The target is a putative nucleic acid-binding protein from Archaea that contains a PIN domain.

Target sequence: MTLYDSSFLIDYLHGEPAPVEYAETHATDQAKTIHLVSYEVYLGELHKSGEPDFDAVSAALDWVTVVNYQSGQTSRHAAELMARLHDAGTPLGTIDGYITAAAWEMNETLATRDADFDTPAVRDEIDVDLV

Starting minibinder: MSPEAEAVLEKIFAKHPELRLAYEYFKGVYEDKLRKSGPDEAEKYFKNAVAALLFQFRHAARKYGADADILESIEELKELQ

A model of the two together, with the target as the first chain:
Amino acid sequence: MTLYDSSFLIDYLHGEPAPVEYAETHATDQAKTIHLVSYEVYLGELHKSGEPDFDAVSAALDWVTVVNYQSGQTSRHAAELMARLHDAGTPLGTIDGYITAAAWEMNETLATRDADFDTPAVRDEIDVDLV
Amino acid sequence: MSPEAEAVLEKIFAKHPELRLAYEYFKGVYEDKLRKSGPDEAEKYFKNAVAALLFQFRHAARKYGADADILESIEELKELQ
Repeated sequence: MTLYDSSFLIDYLHGEPAPVEYAETHATDQAKTIHLVSYEVYLGELHKSGEPDFDAVSAALDWVTVVNYQSGQTSRHAAELMARLHDAGTPLGTIDGYITAAAWEMNETLATRDADFDTPAVRDEIDVDLV
Repeated sequence: MSPEAEAVLEKIFAKHPELRLAYEYFKGVYEDKLRKSGPDEAEKYFKNAVAALLFQFRHAARKYGADADILESIEELKELQ
């Protein structure tokens, strides 16, 4: 099963071939994301040139299930993870930390376009597919 | 997209109207690229957008079971590309 971040989903929506090929080769896997990622995707839609259309974006991503991820334990795990990454010299942004913690708690592979996740410290915590 | 491909798309959309919105998203990106980046960049996007649409159509077929009409329409659309 695969957890997708905003970098992946935005590039997928913009027709980048690698994310599209990855999604197709993993089509039998349950595809998930978290609400913070959806927020970033909609924010990107608002800032693209042209007319935003949230209903169209949601339809284009209907293959991804947005999961609730708000237990207090998730917040603690995200903070502890971020401390370990910071000590390793490879800190992540706040949302990326939550994405990593979510992938860890769900035992999901993180599919991403963002090389910030492609570090030994992050890969010690989760499986990462840098697409 | 050819008139034959559009007829196949309309069969799919009649059964799954949500897929029309997904199609309209990718079509809008194509039109924006054509307007801003010219026909060569728009054509590159078009090939990738068709792949994304076929992926979404296969996903819809899995979600609703192996619906023979959708699976047949997906195969027709692949052959028209």

Every structure and every effect on binding described here comes from a computational prediction, not a measurement.

The first variant pairs A52L with H59W and is predicted to weaken binding sharply. In the starting design, both positions lie on the binder's third helix, where A52 rests against target Y12 and V20, and H59 against target W63. The variant has no reliable bound structure. Crowding by larger side chains is plausible, but either mutation could be responsible.

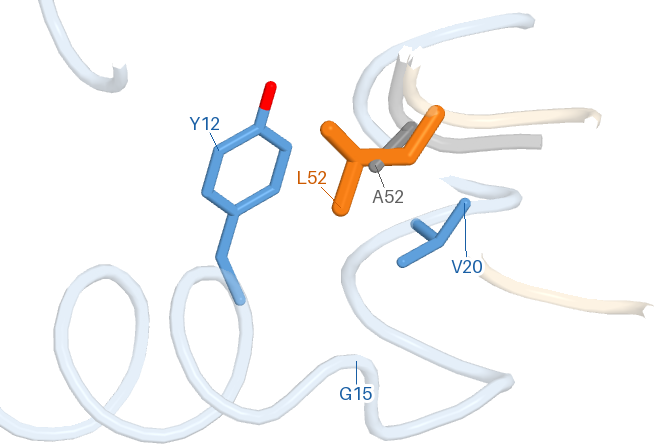
A52L beside target Y12, G15 and V20, with the old side chain in gray, the new one in orange and target residues in blue. Here and below, any dashes link polar atoms that lie close in one sampled model; the description keeps to bonds found in a majority of the models.

Combining A5M with F26W improves predicted binding. Position 5, on the first helix, makes no lasting contact with the target. On the second helix, F26 touches target Y12 and A60, and the broader tryptophan ring adds L13. Neighboring binder Y25 also gains a hydrogen bond to that leucine's backbone, though a few contacts elsewhere disappear. Fuller coverage of this hydrophobic patch may explain the gain, and both mutations enter the working design.

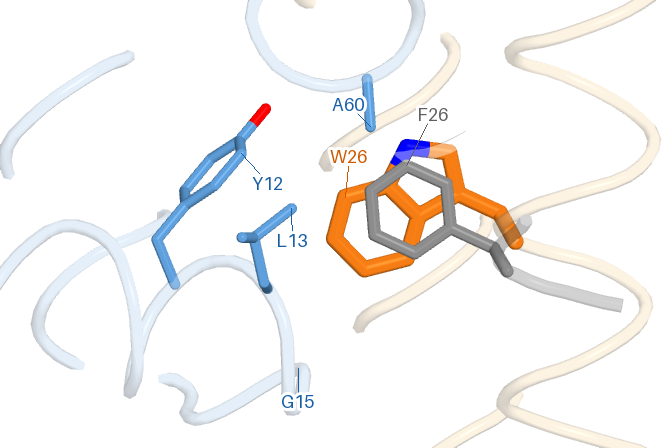
F26W with target Y12, L13, G15 and A60.

Next come F55Y and H59I, which together hurt modelled binding badly. In the working design, F55 on the third helix lies against target Y12, A23, E24, A27 and W63. Tyrosine keeps all but Y12, while I59 retains target W63 and adds A27. The new hydroxyl may be awkward to bury here, although the two mutations cannot be separated.

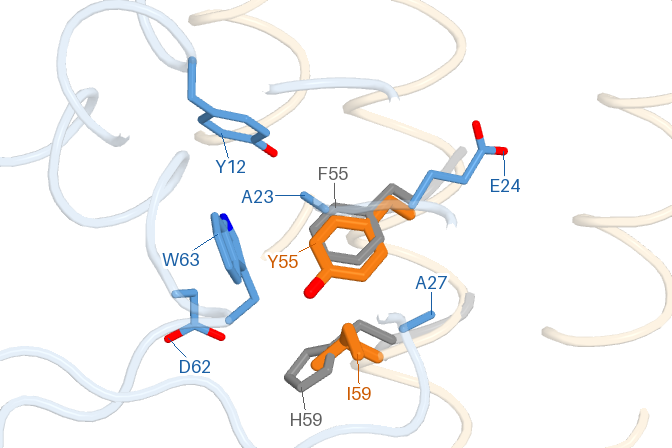
F55Y and H59I with target Y12, A23, E24, A27, D62 and W63.

Following K44Y and F55Y, the complex is predicted to be much less stable. Y44, on the third helix, reaches target P17 where lysine had no steady contact, but Y55 again loses target Y12. Two large setbacks sharing F55Y suggest that this site prefers a ring without a polar tip.

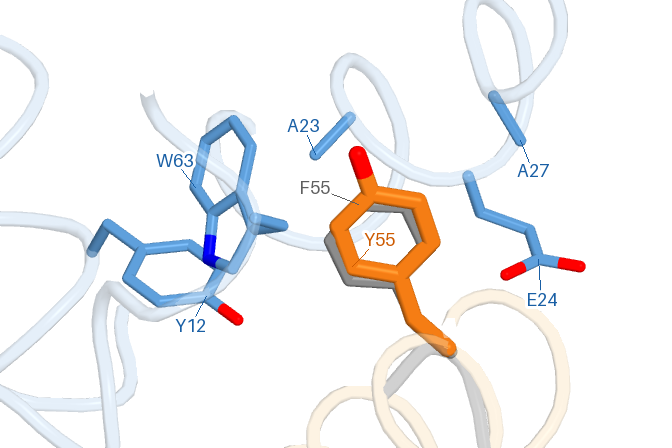
F55Y with target Y12, A23, E24, A27 and W63.

Once Y25D and A51Y are made, the computed interaction is severely undermined. Binder Y25 had covered target L13, A56 and A60, while A51 on the third helix only grazed target V20. No dependable bound arrangement emerges. Putting a charge on a hydrophobic patch could be costly, as could forcing a ring into an alanine's space.

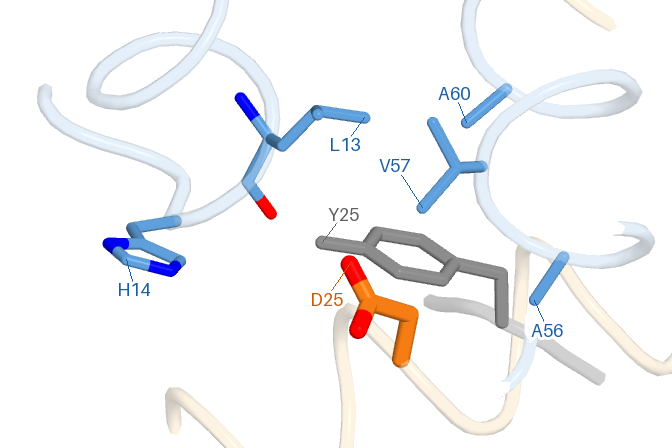
Y25D with target L13, H14, A56, V57 and A60.

A52Y with K63R is a large loss for predicted binding. Beforehand, binder A52 sits against target V20, and K63, farther along the same helix, just brushes target D62. The variant's placement is too uncertain to read contacts from. Both enlargements of A52 have now gone this way, hinting at a tight space, though each came with a second mutation.

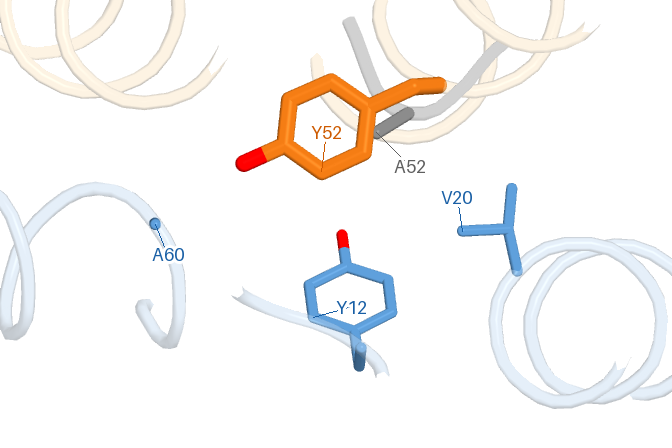
A52Y with target Y12, V20 and A60.

The pair H16Y and E18N is predicted to strengthen binding. Loop position 16 has no steady target contact with either side chain. On the second helix, E18 hardly reached target A59, whereas N18 hydrogen-bonds to target D62. Replacing an acid with a neutral hydrogen-bond donor plausibly suits that negative neighbor. Binder Y45 and Q56 also gain hydrogen bonds, to target E16 and D62 respectively. Both mutations are kept.

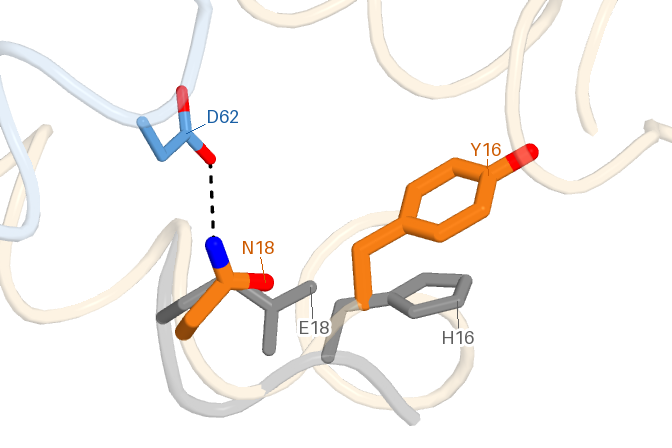
E18N and H16Y with target D62.

W26F together with E76L weakens modelled binding. Position 76, on the fourth helix, stays off the interface, and F26 touches the same target residues as tryptophan did. However, three hydrogen bonds vanish: binder N18 to target D62, binder Y25 to target L13, and binder Y45 to target E16. The smaller ring may seat the binder differently.

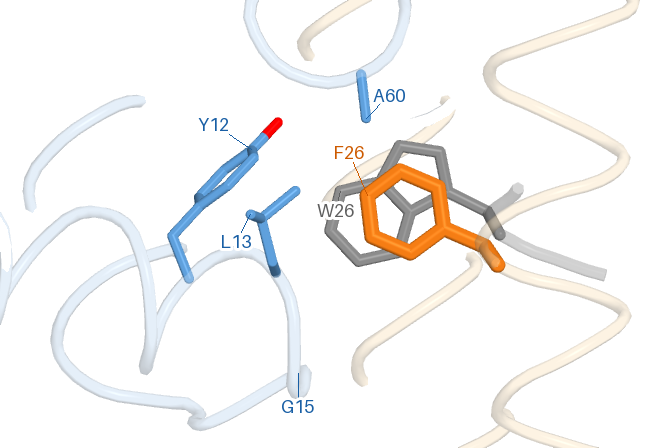
W26F with target Y12, L13, G15 and A60.

The next variant carries N48D and E79K, which hurt predicted binding. N48, on the third helix, hydrogen-bonds to the backbone of target G15 and leans on P17. Aspartate keeps only the proline contact, and binder Y45 loses its bond to target E16. Position 79, on the fourth helix, has no steady target contact before or after.

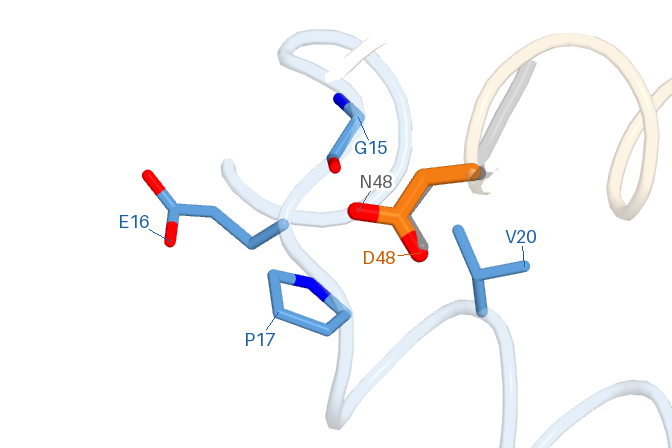
N48D with target G15, E16, P17 and V20.

Following N48D alone, the modelled complex is far less stable. The bond to target G15 disappears again, along with binder N18's bond to target D62 and some packing by binder L21 and W26. Asparagine can donate a hydrogen bond to a backbone carbonyl, while charged aspartate cannot and may also be repelled by target E16. The contacts do not clearly explain why the penalty is milder with E79K present.

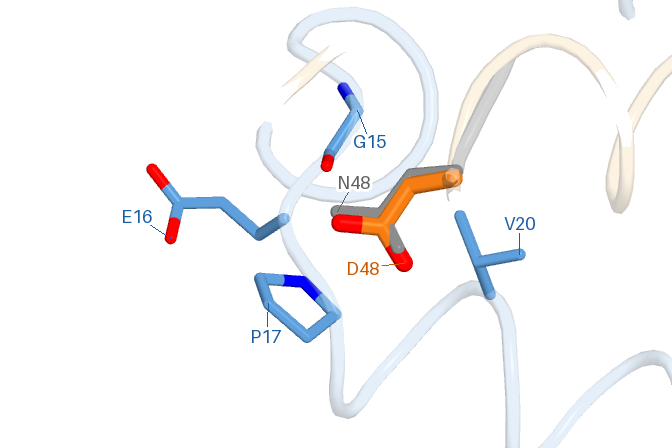
N48D with target G15, E16, P17 and V20.

Once Y25W is made, the predicted interaction is strengthened. Tryptophan preserves tyrosine's hydrogen bond to the backbone of target L13 and its packing against L13, A56 and A60, then extends to target E45 and V57. A wider ring that still offers a donor seems to suit this site, even though binder K36 and Q56 lose hydrogen bonds to target S49 and D62 respectively. Y25W joins the working design.

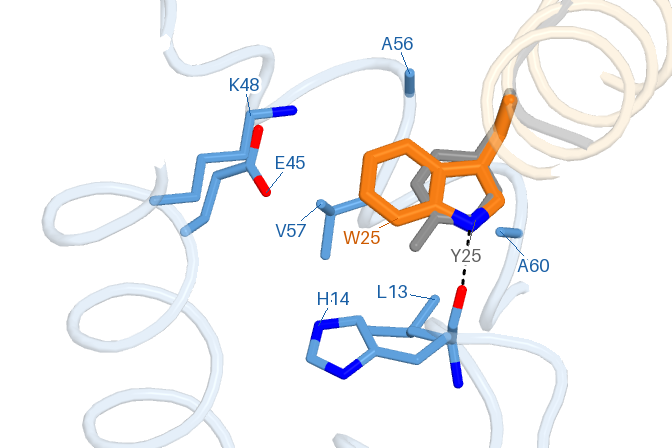
Y25W with target L13, H14, E45, K48, A56, V57 and A60.

W26F on its own is a loss for computed binding. Phenylalanine holds target Y12 and L13 but lets go of A60, and binder Y45 loses its bond to target E16. This isolates a preference for tryptophan. Since F26 has reached target A60 in other designs, the reason is probably overall fit more than that one contact.

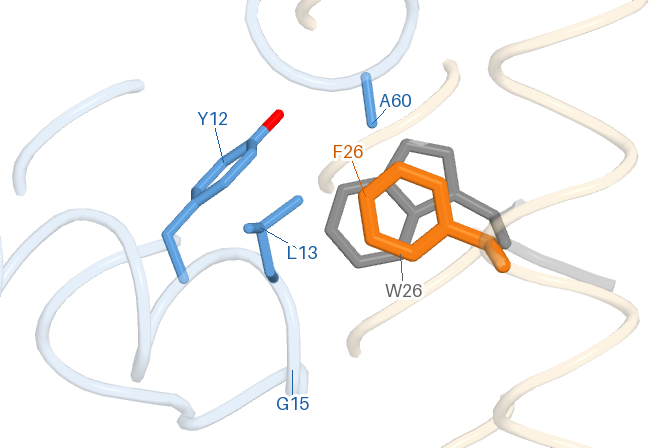
W26F with target Y12, L13, G15 and A60.

Pairing W26F with A49F is predicted to weaken binding greatly. W26 had spanned target Y12, L13 and A60, while A49 on the third helix made no stable target contact. The variant finds no convincing bound position. The drop exceeds that of W26F alone, so the added bulk at 49 may disturb the binder's own packing.

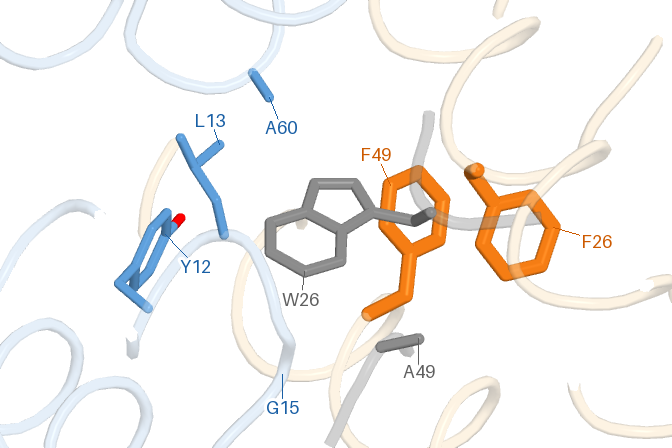
W26F in the W26F/A49F variant, overlaid on the earlier design's pose, with target Y12, L13, G15 and A60.

N48D combined with A66G weakens predicted binding. Loop position 66 has no regular contact with the target as either residue. D48 once more stays on target P17 but gives up the bond to G15, and a new contact between binder L21 and target A59 apparently does not compensate.

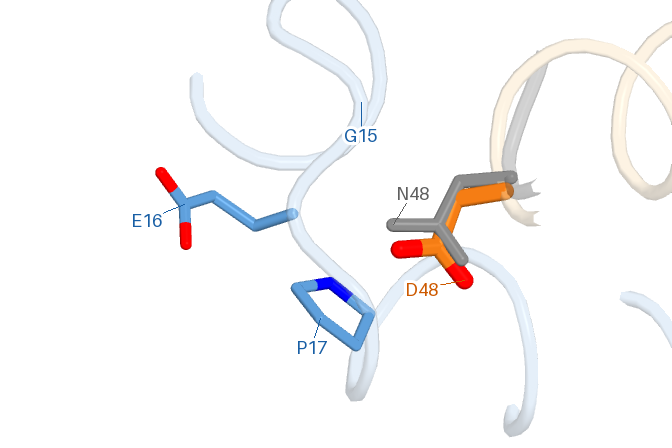
N48D with target G15, E16 and P17.

Another variant joins M1S to N48D, and this hurts modelled binding. The binder's first residue is off the interface either way. The only contact that changes is the lost bond to target G15, supporting the idea that position 48 needs a donor.

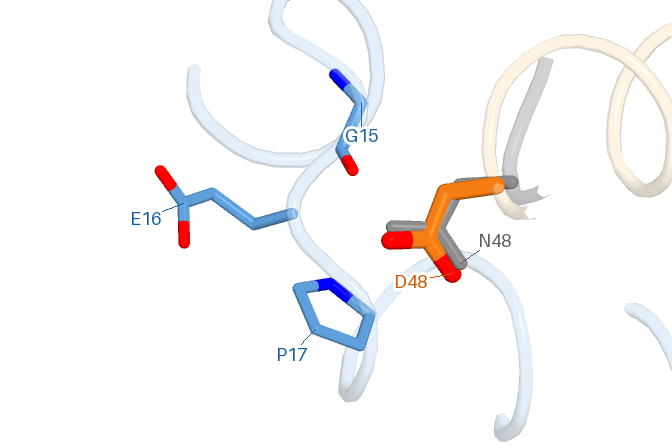
N48D with target G15, E16 and P17.

Following E6D and W25Y, the complex is expected to be less stable. Position 6, on the first helix, does not engage the target before or after. Tyrosine at 25 keeps the backbone bond to target L13 but no longer reaches E45 or V57. This mirrors the earlier Y25W result and suggests that the extra ring surface matters.

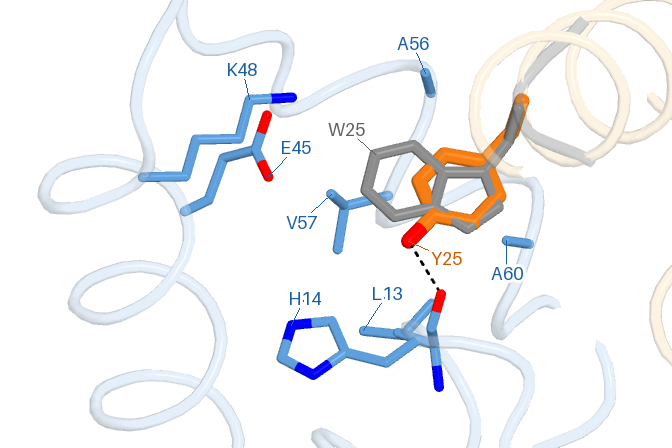
W25Y with target L13, H14, E45, K48, A56, V57 and A60.

Once W26F and S73I are made, the predicted interaction is heavily undermined. The tryptophan that covered target Y12, L13 and A60 is gone, while S73 on the fourth helix had no steady target contact to lose. With no trustworthy bound structure, the contacts cannot explain why this falls further than W26F alone.

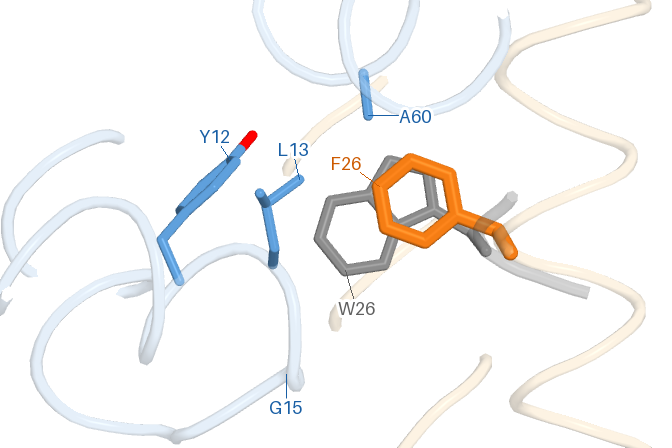
W26F in the W26F/S73I variant, overlaid on the earlier design's pose, with target Y12, L13, G15 and A60.

Q56Y with R62A is a major loss for predicted binding. On the third helix, Q56 hydrogen-bonds to the backbones of target A59 and A60 and packs against A60 and W63. Tyrosine keeps the A59 bond and engages target D62, but abandons A60 and W63. Meanwhile, shortening binder R62 removes its packing and backbone hydrogen bond with target A27. Either loss could matter, and a new salt bridge from binder K63 to target D62 does not appear to offset them.

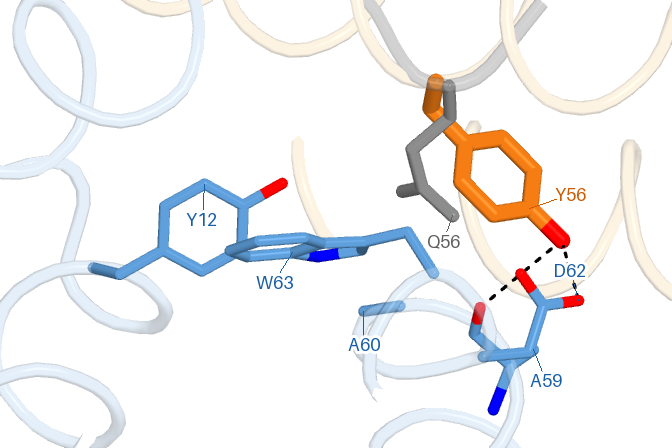
Q56Y with target Y12, A59, A60, D62 and W63.

The best design overall carries A5M, H16Y, E18N, Y25W and F26W. It is predicted to bind far better than the starting design, with a confidently modelled interface.

Final minibinder: MSPEMEAVLEKIFAKYPNLRLAYEWWKGVYEDKLRKSGPDEAEKYFKNAVAALLFQFRHAARKYGADADILESIEELKELQ

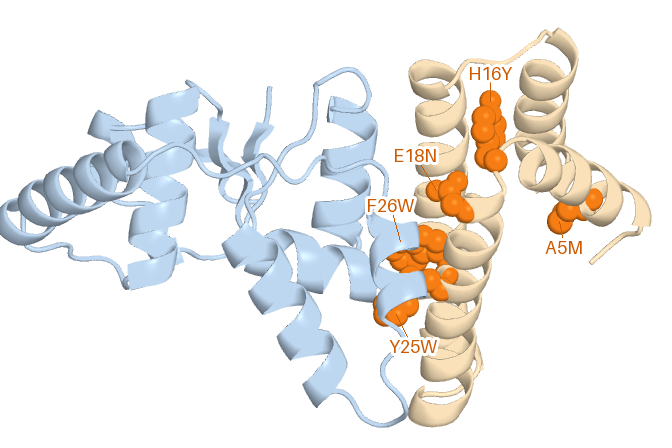
The whole final complex, with the target in pale blue, the binder in pale orange and side chains that differ from the start as orange spheres.

For this target, the predictions favor broad aromatic coverage from the binder's second helix. Tryptophans at 25 and 26 together cover target Y12, L13, A56, V57 and A60, and each outperforms a smaller ring in a single-mutation comparison. On the third helix, they favor a small residue at 52 against target Y12 and V20, and phenylalanine at 55 against target A23, E24, A27 and W63, with binder H59 also resting on W63. Those preferences come only from paired mutations and are less certain.

Around this packing, the predictions favor well-placed hydrogen-bond donors. The clearest case is binder N48 at the backbone of target G15. Paired mutations also point to binder N18 facing target D62, binder Q56 at the backbones of target A59 and A60, and binder R62 at the backbone of target A27. The changes they disfavor are aspartate at 48 and smaller rings at 25 or 26 and, more tentatively, an acid at 25, tyrosine at 55 or 56, and added bulk at 49, 51 or 52.